# Minibinder variants against rat glutaredoxin-1

The target was glutaredoxin-1 from Rattus norvegicus.

Target sequence: AQEFVNCKIQSGKVVVFIKPTCPYCRKTQEILSQLPFKRGLLEFVDITATNNTNAIQDYLQQLTGARTVPRVFIGKDCIGGCSDLLSMQQNGELTARLKQIGALQL

Starting minibinder sequence: SRRRILNALRRLIRRYGAGELSFLVDRVRGYLNGPLTRDELRELERYRIFVLDRLFLEGYPEDFVYDVHDIFDDVIEIHRRAMA

Predicted structure:
């Protein structure tokens, strides 16, 4: 589980760990998919795609303090879940931070 | 077990004051009453999505929605193991 999560997280990239059945994950995908990400710098990782879902969530708990999905990483920093991302969008911080790390086309 | 899952759902509804959702106990009891066919399991999986989407749209607390998701995961896992 640790290597699965750790190999996805990287500087300059947004990675979101999701379950497709979760409405908060779908909302997060809507928010982020509207932004002009450079190719390959936005990734949604379905943690139910393997038999290790619980172990992945346990590691996310250890790593970030929460096991719930979505778990949103901007570079190597976990910013939280759907409500945290929405807050950053509404106050303009999301776009600014993504431009700062060079993840957006503009 | 069936009883543990149903009691957990009853406690969850009581804890969040969501008495209008007591029909879910009956629905989950129905799904736990016996083995499901593959078509019935697919129906249960679709029903989970329907319920969670309705709870999200109707503004139920986020922790409640996650806990209901966990209840349905337990129910679905029982039937998936039975088919493996």
């Amino acid at each position: 589980a640790q290597e699965f999560v750790n190999c996805k997280i990287q500087s300059g990239k947004v990675v979101v760990f999701i379950k497709p059945t979760c409405p908060y994950c779908r909302k997060t995908q809507e928010i982020l998919s509207q932004l002009p990400f450079k190719r390959g710098l936005l990734e949604f990782v379905d943690i139910t795609a393997t038999n290790n879902t619980n172990a992945i969530q346990d590691y996310l708990q250890q790593l970030t303090g929460a096991r719930t999905v979505p778990r949103v990483f901007i570079g190597k920093d976990c910013i939280g879940g759907c409500s945290d991302l929405l807050s950053m969008q509404q106050n303009g911080e999301l776009t600014a931070r993504l431009k700062q790390i060079g993840a957006l086309q503009l | 077990s069936r009883r543990r899952i149903l009691n957990a759902l009853r406690r969850l509804i009581r804890r969040y004051g969501a008495g209008e959702l007591s029909f879910l106990v009956d629905r989950v009891r129905g799904y736990l009453n016996g083995p499901l066919t593959r078509d019935e399991l697919r129906e249960l999986e679709r029903y989970r999505i329907f319920v969670l989407d309705r709870l999200f749209l109707e503004g139920y607390p986020e922790d409640f929605v996650y806990d209901v998701h966990d209840i349905f995961d337990d129910v679905i896992e029982i039937h998936r193991r039975a088919m493996a």

All structures and binding outcomes here were computed rather than measured, and experiments might show something different.

## Helices 3 and 4 of the binder and their connecting loop

Round 1. The predicted effect of Glu62Trp on affinity was detrimental. The change replaced an acidic side chain on binder helix 4 with a bulky aromatic one. Neither the starting design nor the variant could be placed reliably on the target, so contacts offered no explanation. The start remained the working design.

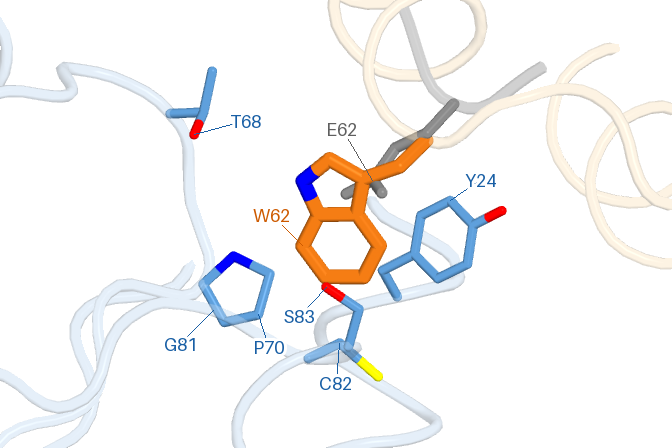
Binder change Glu62Trp, with the old side chain in gray, the new one in orange, and target residues including Tyr24, Cys82 and Ser83 in blue. The close-ups each come from a single predicted structure, whose polar contacts are dashed; the text counts only contacts that most of the models share.

Round 2. Modelling Asp53Gln/Tyr60His suggested poorer binding to the target. The pair removed a negative charge from helix 3 and put a smaller, more polar ring in the following loop. The binding geometry was still uncertain, the two effects could not be separated, and neither change was kept.

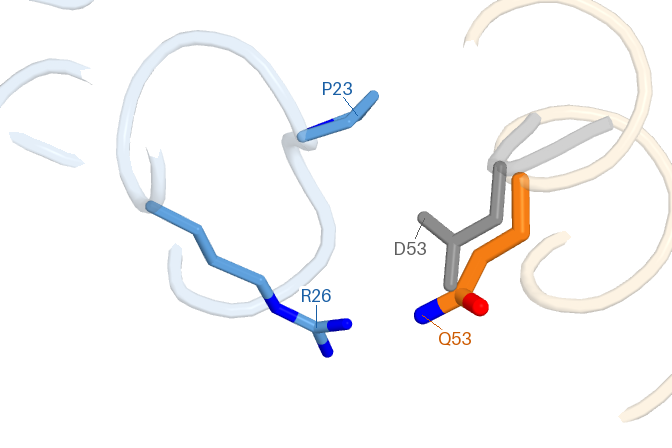
Binder change Asp53Gln, shown with target Pro23 and Arg26.

Round 3. Asp73Asn seemed, in the prediction, to hurt binding. This helix 4 change preserved the side chain's size while removing its charge. That hinted at a use for the acid, although there was no dependable complex in which to check it. Asp73 stayed.

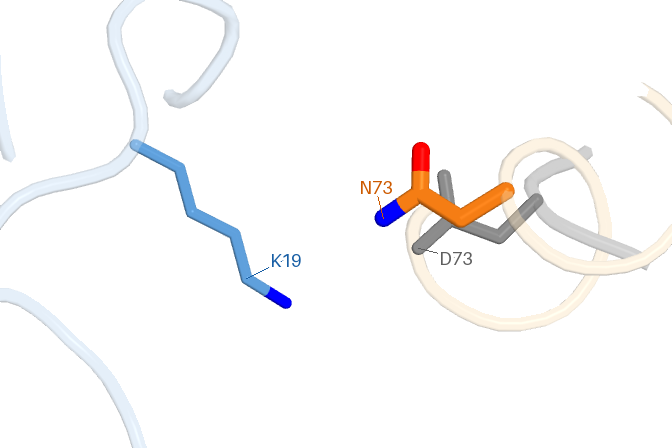
Binder change Asp73Asn, shown with target Lys19.

Round 4. The computed outcome of Phe56His for engagement of the target was a loss. A hydrophobic ring on helix 3 became a smaller, polar one. The position may prefer a nonpolar surface, but neither version settled into a clear binding mode. The change was dropped.

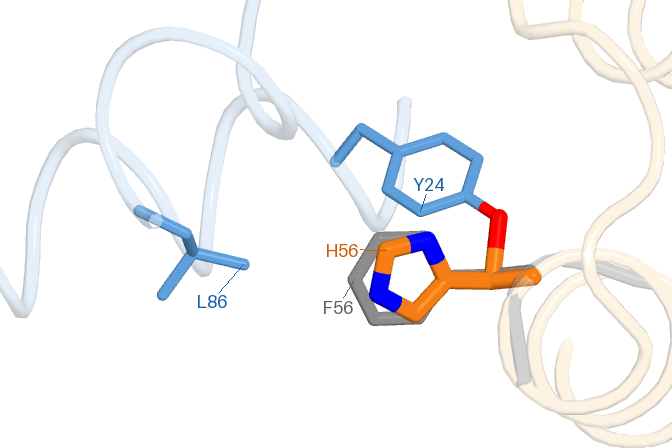
Binder change Phe56His with target Tyr24 and Leu86, the old binder laid onto the new pose.

Round 5. Asp53Trp was predicted to be unfavorable for binding. As in round 2, a variant lacking this helix 3 acid fell behind, here with no second change involved. With the placement unresolved, lost charge could not be told apart from added bulk. The start was still the working design.

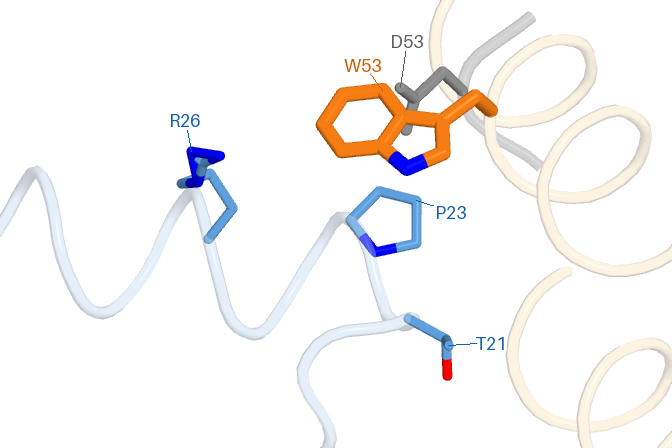
Binder change Asp53Trp, shown with target Thr21, Pro23 and Arg26.

Round 6. For this binder, Tyr66Asn was predicted to help binding greatly. With tyrosine at this helix 4 position, the binder had no well-defined place on the target. With asparagine it had one, in which Asn66 rested against target Thr68 and hydrogen bonded to the backbone of target Val69.

A short amide can approach an exposed backbone closely, whereas a large ring may hold the whole helix away. Relief of crowding was therefore a plausible cause, and this round could not show how much the hydrogen bond added. The variant became the working design.

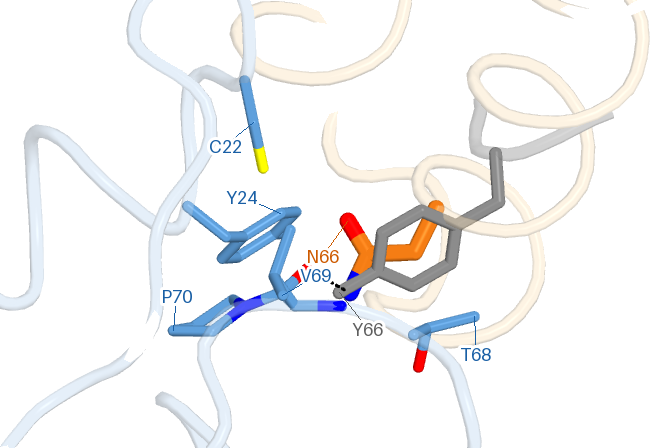
Binder change Tyr66Asn, shown with target residues including Thr68, Val69 and Pro70.

## Around target Thr21 and Thr68

Round 7. The expected effect of Ile49Thr/Asp67Gln on affinity was beneficial. On binder helix 3, Ile49 had packed against target Thr21, which the smaller, more polar Thr49 only grazed. On helix 4, position 67 lost its charge and made only glancing contact with target Thr68 both before and after. These contacts did not explain the gain. Both changes entered the working design.

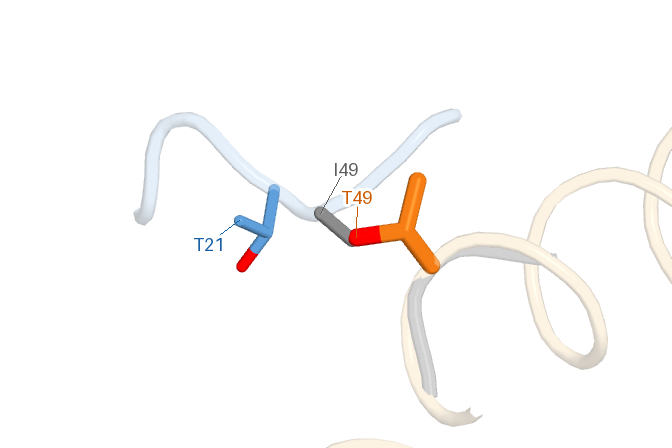
Binder change Ile49Thr, shown with target Thr21.

Round 8. Modelling Asn66Phe/Gln67Thr suggested much poorer binding. Binder Phe66 lay against target Arg67 and Thr68 but could not make asparagine's hydrogen bond to Val69, and binder Thr67 lost the light touch on Thr68. Further along the helix, binder Asp70 lost its salt bridge to target Lys19 and its hydrogen bond to target Gln57.

Together with the earlier tyrosine, this suggested that an aromatic ring at 66 disturbs the seating of helix 4, although the change at 67 may have contributed. Neither was kept.

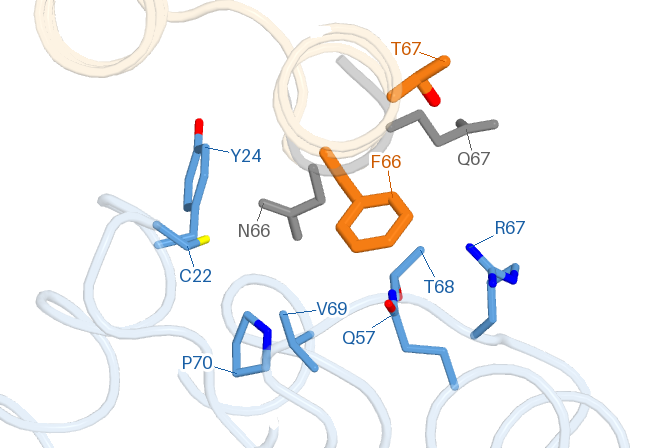
Binder changes Asn66Phe/Gln67Thr, shown with target residues including Gln57, Arg67, Thr68 and Val69.

## Around target Cys82, Ser83, Pro23 and Tyr24

Round 9. Glu62Lys seemed to hurt modelled binding severely. In the working design, binder Glu62 packed against target Tyr24 and Cys82 and hydrogen bonded to the backbone of Cys82 and Ser83, as well as to the Ser83 side chain. With lysine, no reliable complex was found.

Those last two target residues lie at the start of a helix, where free backbone NH groups typically welcome a carboxylate. Lysine is positive and cannot accept such hydrogen bonds, which probably accounted for the loss. Glu62 was retained.

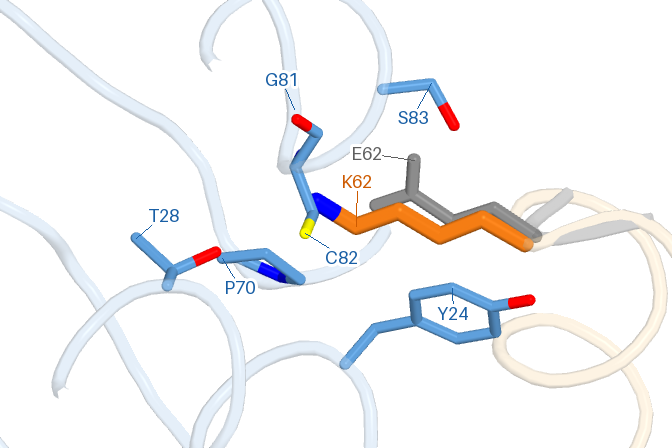
Binder change Glu62Lys with target residues including Tyr24, Cys82 and Ser83, the variant laid onto the earlier design's pose.

Round 10. The predicted outcome of Phe56Tyr/Asp73Leu for engagement of the target was a large loss. Binder Tyr56 covered target Pro23 and Tyr24, as phenylalanine had. Binder Leu73 still touched target Lys19 but could not replace aspartate's salt bridge, and binder Asp70 lost a salt bridge to target Arg67.

The missing charge at 73 was a reasonable suspect given round 3, though a cost from the added hydroxyl at 56 could not be excluded. The pair was set aside.

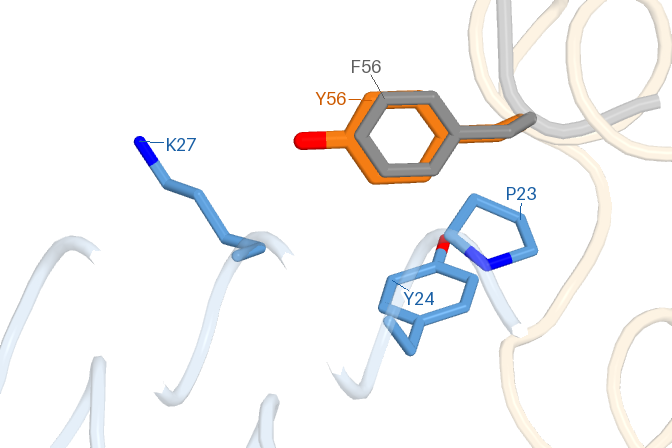
Binder change Phe56Tyr, shown with target Pro23, Tyr24 and Lys27.

Round 11. Leu52Ala/Ile78Val was computed to be favorable for binding. On binder helix 3, Ala52 kept the contact that leucine had made with target Pro23. Position 78, on helix 4, had no lasting contact in either form. Elsewhere, binder His69 gained a hydrogen bond to the backbone of target Thr21, while binder Asp70 lost its salt bridge to target Arg67.

A smaller residue at 52 may have let the binder settle closer, but neither change was tested alone. The Arg67 bridge appeared dispensable, since the design improved without it. Both changes joined the working design.

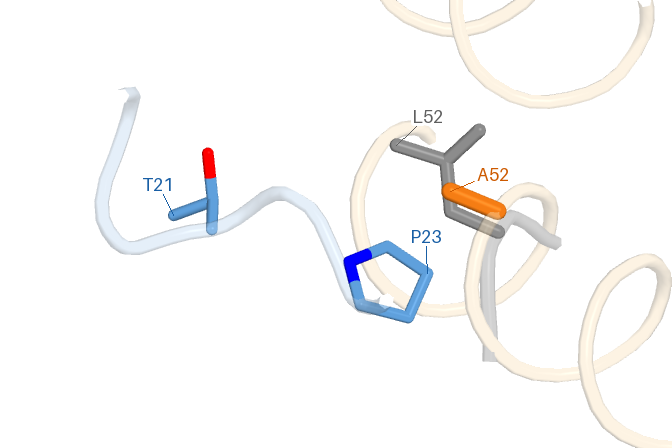
Binder change Leu52Ala, shown with target Thr21 and Pro23.

Round 12. Calculations on Asp53Ser/Glu62Val suggested far poorer binding. Binder Asp53 had formed a salt bridge with target Arg26, and Glu62 had supplied the hydrogen bonds to target Cys82 and Ser83. Serine has no charge and valine no polar side-chain atoms, and the variant could not be positioned with confidence. Separate replacements of each acid had already fared worse, so both losses may have mattered. The working design stood.

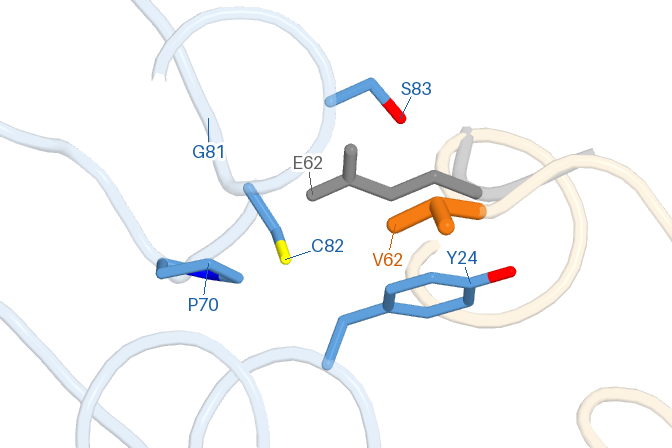
Binder change Glu62Val with target residues including Gly81, Cys82 and Ser83, the variant laid onto the earlier design's pose.

Round 13. Arg48Lys/Phe56Asn appeared to damage predicted binding badly. On helix 3, binder Arg48 had leaned on target Thr21, and Phe56 had spread across target Pro23, Tyr24 and Lys27. The variant had no trustworthy binding mode.

Lysine preserved the charge at 48, whereas asparagine gave up a broad hydrophobic face at 56. The latter seemed the likelier cause, in line with the histidine of round 4, but was not isolated. Both changes were discarded.

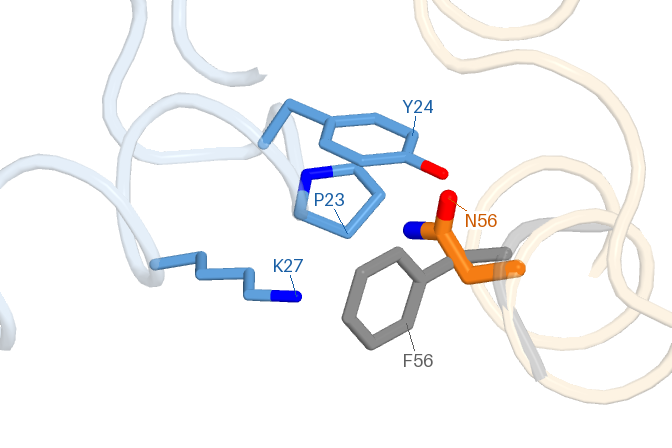
Binder change Phe56Asn with target Pro23, Tyr24 and Lys27, the variant laid onto the earlier design's pose.

## The target loops at Thr21 and Val69

Round 14. The modelled outcome of Arg3Glu/Thr49Ile for engagement of the target was a loss. Restoring binder Ile49 turned a marginal contact with target Thr21 back into packing. Position 3, on binder helix 1, reversed its charge and had no consistent target contact either way.

As in round 7, the design with threonine at 49 came out ahead despite less packing. Each comparison included a second change, however, and the contacts gave no clear reason. The working design kept Arg3 and Thr49.

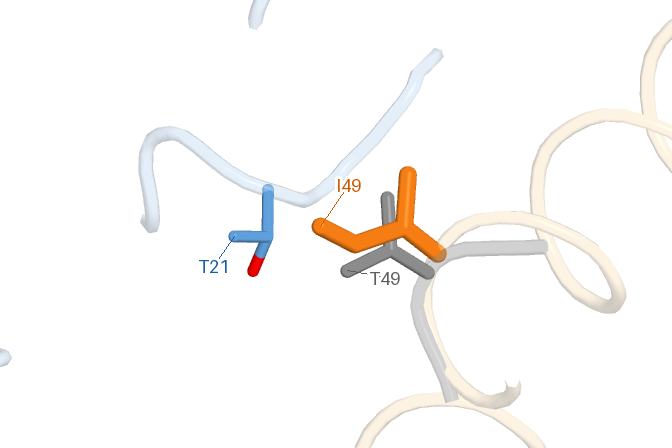
Binder change Thr49Ile, shown with target Thr21.

Round 15. For this binder, Asn66Ala/Val75Ala was predicted to be roughly binding-neutral. Binder Ala66 still met target Thr68 but lacked the hydrogen bond to the Val69 backbone. Position 75, also on helix 4, had no stable target contact before or after, and binder Val65 picked up a contact with target Pro23.

Unless the new packing compensated, the hydrogen bond was apparently worth little. This suggested that the gain in round 6 came mainly from removing the ring. The working design was left unchanged.

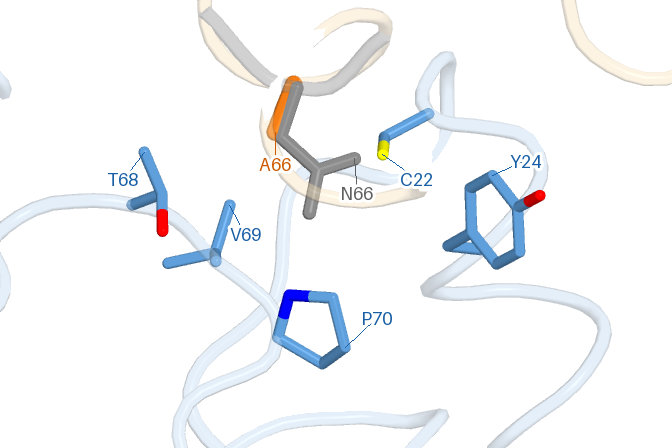
Binder change Asn66Ala, shown with target residues including Thr68 and Val69.

## The surface surrounding target Tyr24

Round 16. The predicted effect of Glu62Ile/Asn66Val on affinity was strongly detrimental. Binder Ile62 touched target Tyr24 and Ser83 but made none of glutamate's hydrogen bonds. Binder Val66 sat against target Tyr24 and Thr68, without the bond to Val69. Binder Phe56 also lost contact with target Lys27, and the backbone hydrogen bond from binder Tyr60 to target Tyr24 disappeared.

Nonpolar contact seemed a poor substitute for the carboxylate at 62, consistent with every other replacement there, although the branched valine may have added to the cost. Neither change was carried forward.

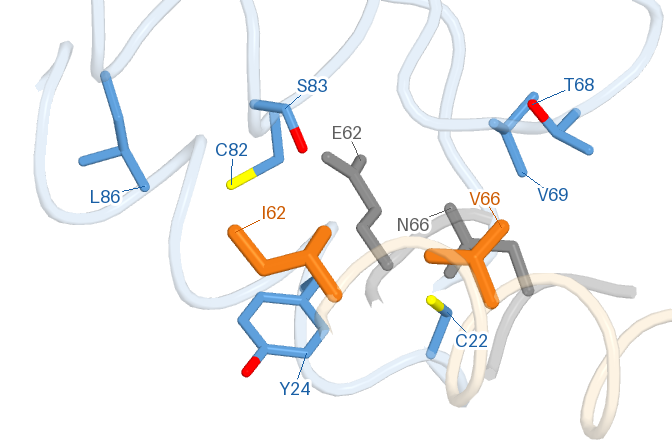
Binder changes Glu62Ile/Asn66Val, shown with target residues including Tyr24, Thr68, Cys82 and Ser83.

Round 17. Modelling Ala52Tyr/Phe56Val suggested much weaker binding. The pair in effect moved an aromatic ring one turn along helix 3. Where binder Ala52 had touched only target Pro23, Tyr52 also reached Tyr24 and hydrogen bonded to its backbone. Binder Val56 kept the contact with target Tyr24 but lost Pro23 and Lys27.

The salt bridge from binder Asp53 to target Arg26 also went, as did the contacts of binder Tyr60 and Val65 with target Tyr24. More bulk at 52, less at 56, or both may have shifted the binder at a cost greater than the local gains. The pair was not kept.

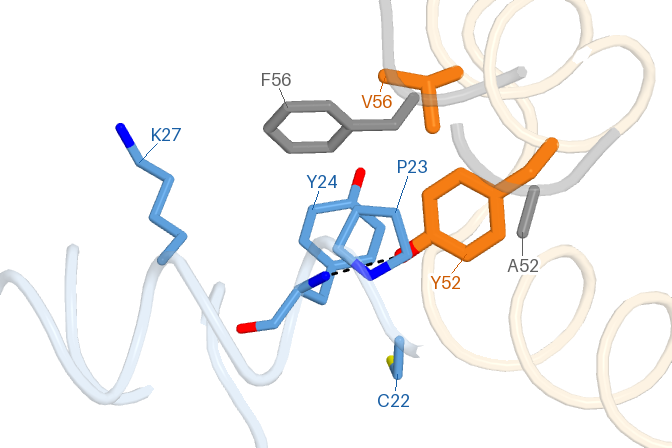
Binder changes Ala52Tyr/Phe56Val, shown with target Cys22, Pro23, Tyr24 and Lys27.

## The whole interface

The best design overall was the working design from round 11, carrying Ile49Thr/Leu52Ala/Tyr66Asn/Asp67Gln/Ile78Val. It was predicted to bind far better than the start, and its interface was modelled with confidence.

Final sequence: SRRRILNALRRLIRRYGAGELSFLVDRVRGYLNGPLTRDELRELERYRTFVADRLFLEGYPEDFVNQVHDIFDDVIEVHRRAMA

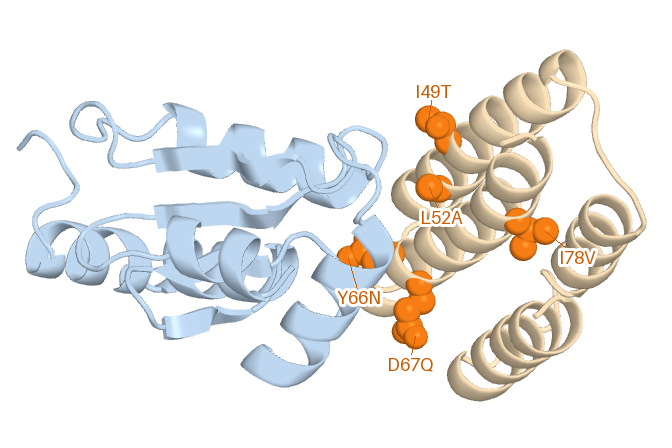
The whole final complex, with the target in pale blue, the binder in pale orange, and side chains that differ from the start as orange spheres.

The predictions favored a binder that brings acidic side chains to separate polar sites on this target. Binder Glu62 hydrogen bonded to target Cys82 and Ser83, Asp53 paired with target Arg26, and Asp73 paired with target Lys19. Every variant that replaced one of these acids fared worse. Binder Asp70 engaged target Lys19 and Gln57, and His69 lay against target Lys19, Thr21 and Cys22 while hydrogen bonding to Thr21, but neither position was varied.

Over target Pro23, Tyr24 and Lys27, the favored arrangement was a phenylalanine at binder position 56 beside a small alanine at 52, with binder Tyr60 and Val65 also meeting Tyr24. Facing target Thr68, binder position 66 did best with a small side chain, and designs with asparagine or alanine performed about equally. Threonine at 49 was favored more tentatively.

The predictions argued against aromatic bulk at 66, against smaller or more polar replacements for Phe56, and against trading the acids for hydrophobic contact. Extra packing at a single position was a poor guide to predicted binding, particularly when contacts elsewhere in the interface were lost with it.